Mutations in a minibinder against the TipAS domain of Rhodoplanes elegans

The target is a TipAS antibiotic-recognition domain-containing protein from Rhodoplanes elegans, and the sequence used may cover just one domain. Its site is a mostly helical surface combining aliphatic, aromatic and acidic side chains. The binder, 85 residues long, faces it with two helices.

Target sequence: MFEAIRRHRLAHYAFLAARHVSDEATSGEMTAPDPSLHVLDLERAAVAAAWDMLAAPPASPGGLSALVDYAGEFVEKGYDWPTHWETRFYSVVMDAALSWQSRPED

Starting binder: MSRRLRRERERLLRKLSDNRGMLTIVRVVYPIRRAAVRSSGRSEAEIGRLLDEAAERFARREAFYLRRERELLRRIREVEERARR

Predicted starting complex, target first:
Amino acid sequence: MFEAIRRHRLAHYAFLAARHVSDEATSGEMTAPDPSLHVLDLERAAVAAAWDMLAAPPASPGGLSALVDYAGEFVEKGYDWPTHWETRFYSVVMDAALSWQSRPED
Amino acid sequence: MSRRLRRERERLLRKLSDNRGMLTIVRVVYPIRRAAVRSSGRSEAEIGRLLDEAAERFARREAFYLRRERELLRRIREVEERARR
């Protein structure tokens, strides 16, 4: 879980940095290399990393809590999750939480 | 209601549903985190610090989602008012 969060955080910041450079480059450059393809590739990588965080269920309460904290942090900073990501996130979290409540002796 | 206003209303309703889901998640996971911290085998001082941090983060997250819910409801009412004219 923590590694998947780290990969998404890095991919998202790489996308933001590339978008910022692209926005600066359009302000008066003659012909730049095609930076829009690079920005799109980084955006796709960030989206893929977001879905990868949900691909495997959290293995521990610590991993679940880290995922929930990170998801909230992202929204609080004003960023948007991919379309339907929050619906899948809800199912992943609730399934994990219910699986841990069902066996008090273990 | 115009097609544009209908799409905007549907988008806002989806955001509202997502926001309520996030609030439920935060409320469900917070007790799980507290239990995990208490059973972590850490010192009493570390447990106390982690519980205080978790409580502060929970209060901030809950307040954020409640505020966003009120804002989304207000925007939905505005779209519905415009759709009547």

All structures and effects described here come from computation, with no experimental measurement. Every mutation is made in the binder and compared with the incumbent, the best design up to that point.

Design 1. R61Q, in helix 2, is favored by the calculation and becomes the incumbent. The arginine lies against target G72 and E76, forming a salt bridge with E76 and a hydrogen bond to the backbone of D69. Glutamine trades these for a hydrogen bond to D69. Meanwhile, binder R33 gains a salt bridge to D69 and binder A36 meets target P61, so the benefit may come from how the neighbors settle around a shorter, uncharged residue.

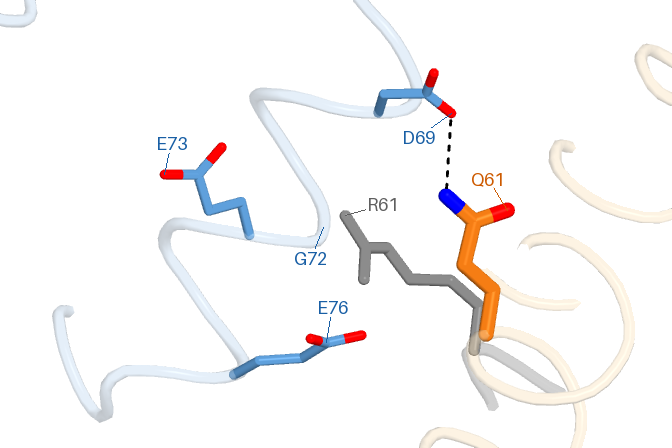
R61Q beside target D69, G72 and E76, with the old side chain in gray, the new one in orange and target residues in blue. The close-ups each come from a single predicted structure, whose polar contacts are dashed; some don't hold up in repeat predictions, and the text doesn't count them.

Design 2. I25A, in helix 1, is predicted to bind much more weakly. Isoleucine sits among target V68, F89, Y90 and V93, whereas alanine reaches only F89 and V93. The small methyl group probably leaves this hydrophobic patch underfilled.

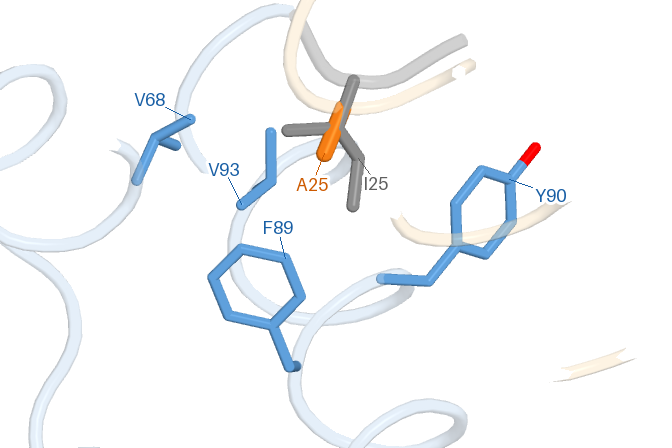
I25A among target V68, F89, Y90 and V93.

Design 3. D18N, in helix 1, is inferior by the score. The aspartate rests against target E86, close to a like charge. Asparagine keeps the contact, removes the repulsion and adds a hydrogen bond. That looks like better chemistry, and the contacts do not explain the loss.

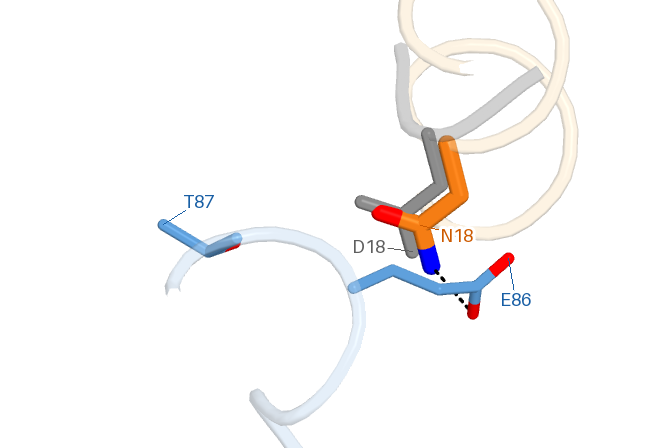
D18N near target E86 and T87.

Design 4. With I32V, in helix 1, the design is expected to be a weaker binder. Isoleucine spans target P61, A97 and W100, but valine retains only W100. It is just as branched and also nonpolar, so its shorter reach is the likely cause.

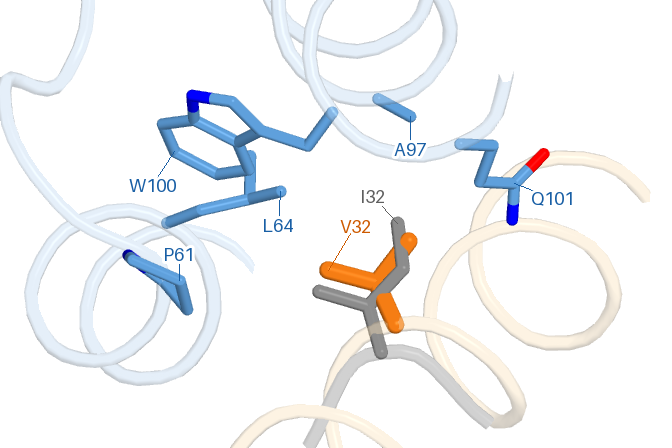
I32V with target P61, A97 and W100.

Design 5. G21K, in helix 1, is predicted to bind more tightly, and the incumbent now carries R61Q+G21K. Glycine only grazes target Y90. Lysine lies along T87 and Y90, and binder M22 gains contact with E86. No salt bridge appears, so the gain plausibly comes from the lysine's hydrocarbon stem covering the surface, perhaps helped by a residue better suited to a helix than glycine.

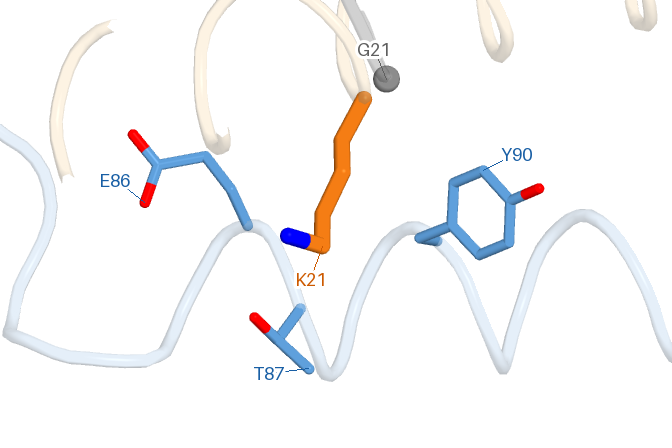
G21K beside target E86, T87 and Y90.

Design 6. The calculation strongly disfavors R33Y, in helix 1. Arginine touches target S65 and pairs with D69. Tyrosine keeps S65 and adds G62, but forms no salt bridge, and binder R57 also stops resting against D69. A neutral ring seems a poor substitute for a cation beside this carboxylate.

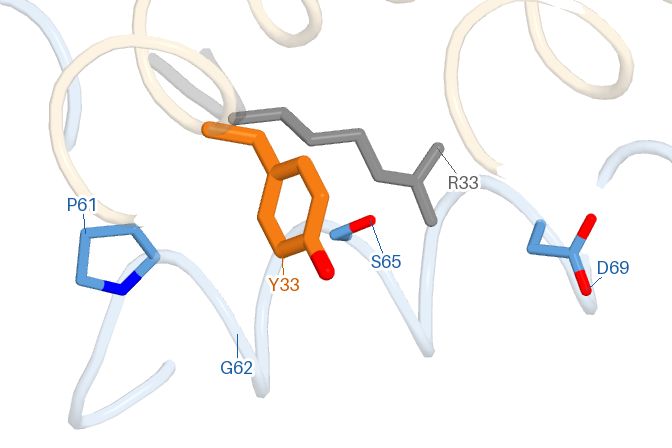
R33Y near target G62, S65 and D69.

Design 7. A36W, in helix 1, leaves the score about level, so alanine stays. Alanine already touches target P61, and tryptophan extends the contact to G62. There appears to be room for a large ring here, with little reward for supplying one.

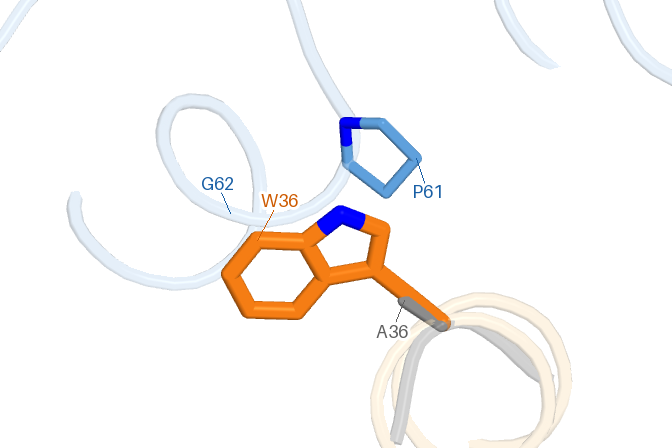
A36W against target P61 and G62.

Design 8. R33S is expected to give a weaker binder. Serine barely reaches target S65 and cannot replace the salt bridge to D69. Binder R57 loses its packing against D69 and binder Q61 its hydrogen bond, which suggests that R33 helps organize the polar group around that aspartate.

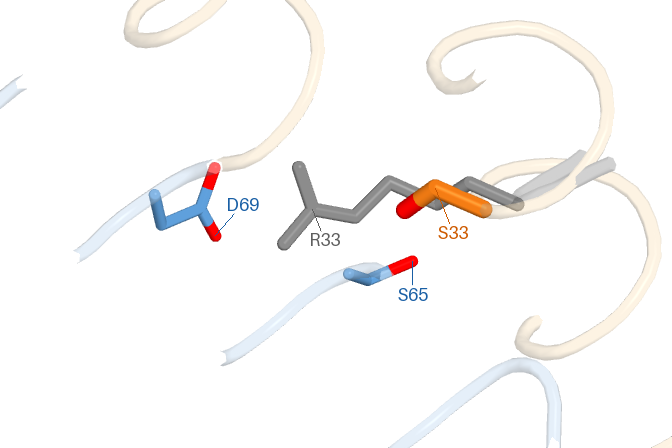
R33S with target S65 and D69.

Design 9. For F64L, in helix 2, the calculation shows no clear preference, and phenylalanine is retained. Leucine covers target V75 and E76 as the ring does and adds G72, while binder R57 loses its packing on D69. Aromaticity seems unnecessary at this position.

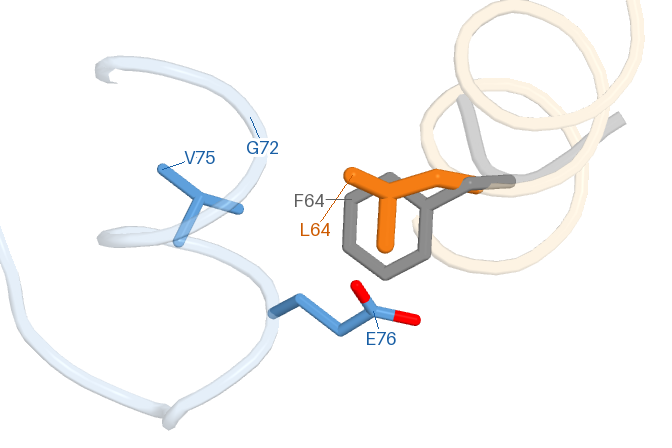
F64L against target G72, V75 and E76.

Design 10. I25L is far inferior by the score. Leucine keeps target F89, Y90 and V93 and picks up M94, but loses V68, as alanine does. Since leucine matches isoleucine in size, the patch appears to select for shape, possibly for the branch close to the backbone and the contact with V68.

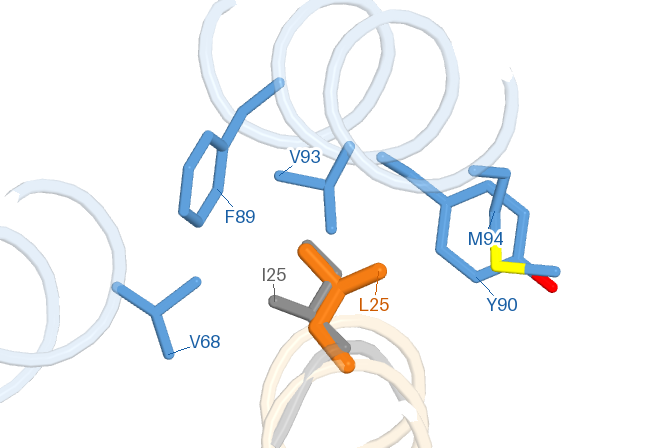
I25L among target V68, F89, Y90, V93 and M94.

Design 11. F64M is predicted to bind about as tightly as the incumbent and is not adopted. Like leucine, methionine keeps target V75 and E76 and adds G72, with the same loss of R57 packing on D69. This part of the surface seems to accept nonpolar side chains of several shapes.

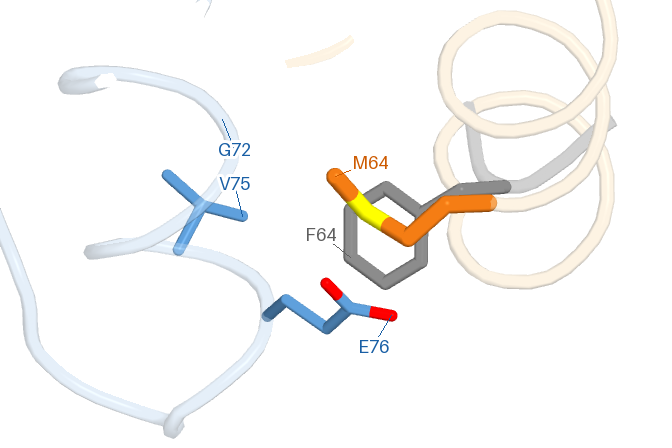
F64M against target G72, V75 and E76.

Design 12. Q61E makes little difference to the score, and glutamine remains. The hydrogen bond to target D69 gives way to a close approach of two negative charges, with no evident penalty. That bond is therefore unlikely to explain design 1, and removing the arginine may be what matters.

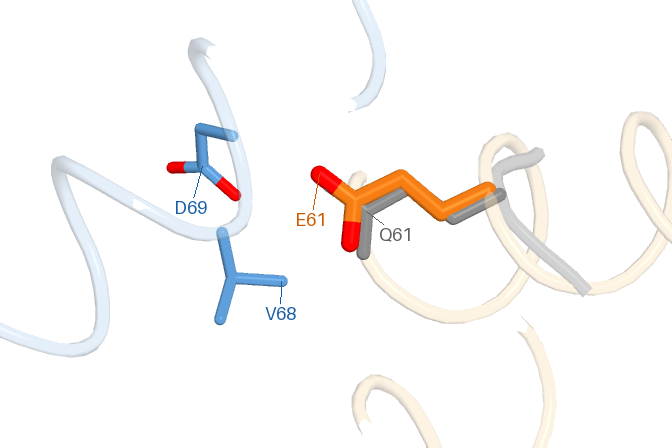
Q61E near target V68 and D69.

Design 13. I32N is strongly disfavored by the calculation. The model no longer places the binder with confidence, so no new contacts can be described. A polar amide is presumably ill suited to the nonpolar surface of target P61, A97 and W100 that isoleucine covers.

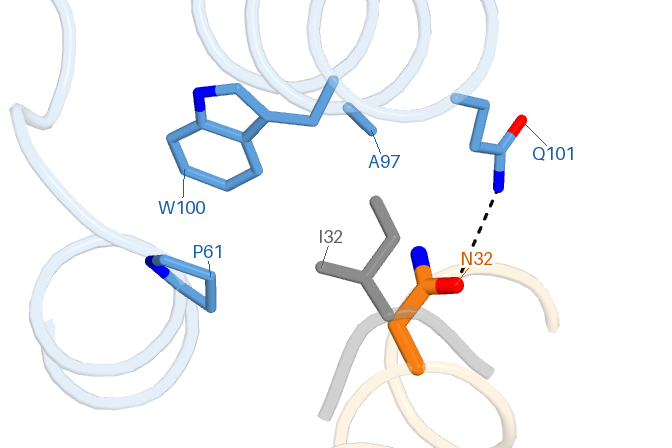
I32N with target P61, A97 and W100.

Design 14. V28I, in helix 1, is expected to be neither a stronger nor a weaker binder, and valine is kept. Valine sits against target M94, while isoleucine only brushes V93, M94 and A97. The added carbon seems to be tolerated without improving the fit.

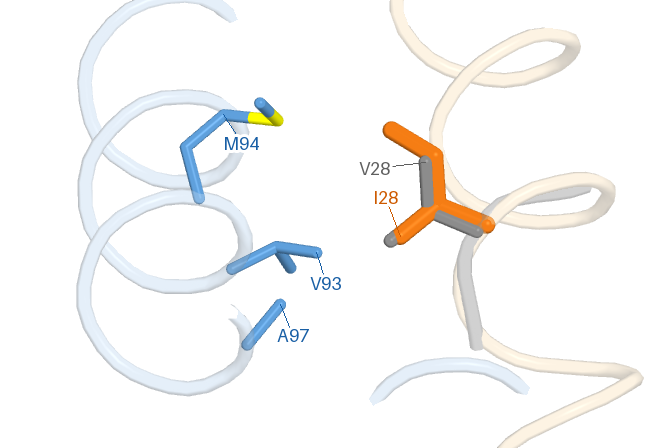
V28I near target V93, M94 and A97.

Design 15. P31M, in helix 1, is predicted to bind far more weakly. The proline has no consistent contact with the target, and the mutant yields no reliable bound arrangement, so contacts cannot account for the result. Proline often bends a helix, and here it may set the shape that presents binder V28 and I32.

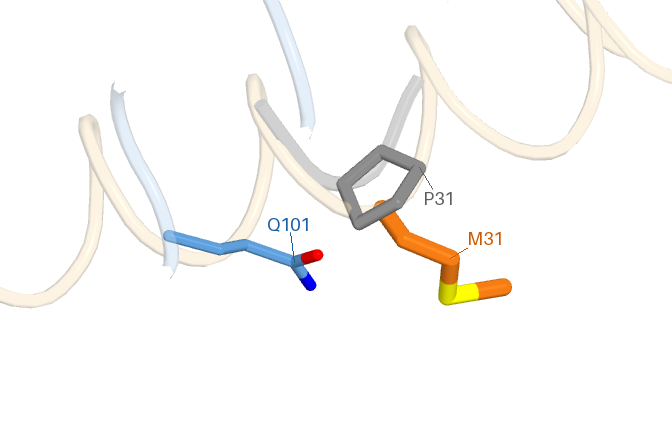
P31M near target Q101.

Design 16. By the score, Y65L, in helix 2, is much inferior. Tyrosine makes only glancing contact with target A71 and G72, and leucine has no steady contact at all. So small a change at the interface hardly explains the drop. The ring may instead support the binder's own helix packing.

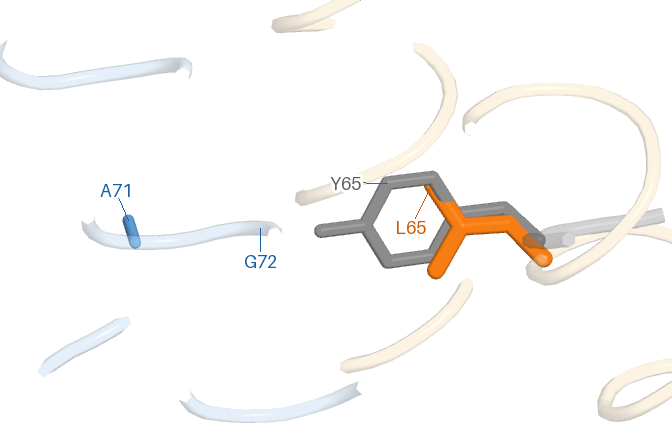
Y65L near target A71 and G72.

Design 17. R33K is disfavored by the calculation. Lysine keeps the positive charge and the contact with target S65, but loses the salt bridge to D69, although binder Q61 gains a hydrogen bond to that residue's backbone. All the substitutions tried here lose the bridge, suggesting a need for arginine's reach and broad guanidinium group.

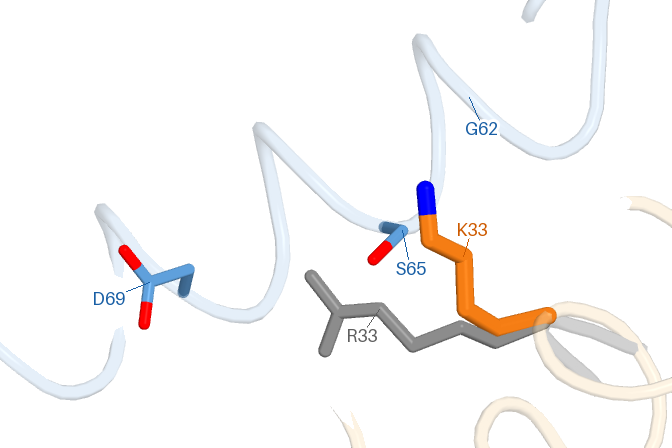
R33K near target G62, S65 and D69.

The best design overall is design 5, R61Q+G21K. It is far superior to the starting binder by the score, and its interface is predicted with confidence.

Final binder: MSRRLRRERERLLRKLSDNRKMLTIVRVVYPIRRAAVRSSGRSEAEIGRLLDEAAERFARQEAFYLRRERELLRRIREVEERARR

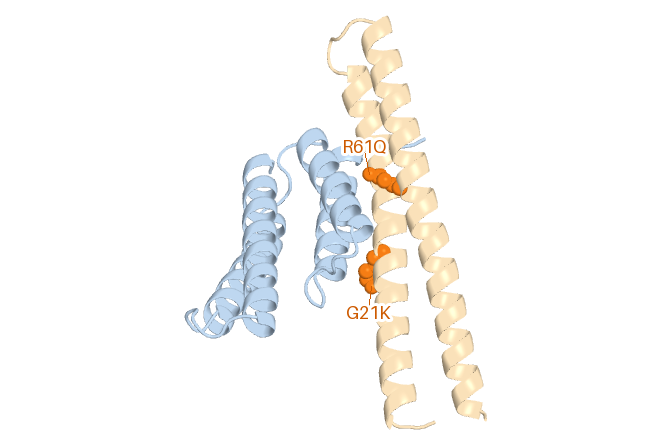
The final complex, with the target in pale blue, the binder in pale orange and the mutated side chains Q61 and K21 as orange spheres.

Against this target, the predictions favor a closely fitted hydrophobic face on helix 1. Binder position 25 calls for isoleucine against target V68, F89, Y90 and V93, and position 32 for isoleucine across target P61, A97 and W100. Shortening either, changing the branching at 25 or placing a polar amide at 32 is disfavored. Binder M22, T24 and V29 also contribute contacts to this face but are untested.

Around that core, the predictions favor arginine at binder position 33 to pair with target D69, which binder R57 also bridges. They prefer lysine to glycine at 21, lying over target T87 and Y90, and glutamine to arginine at 61, where glutamate does about as well. Binder positions 28, 36 and 64 accept the nonpolar alternatives tried, without gain. Binder D18, P31 and Y65 are best kept, even though the first sits beside a like charge and the others have little or no contact with the target.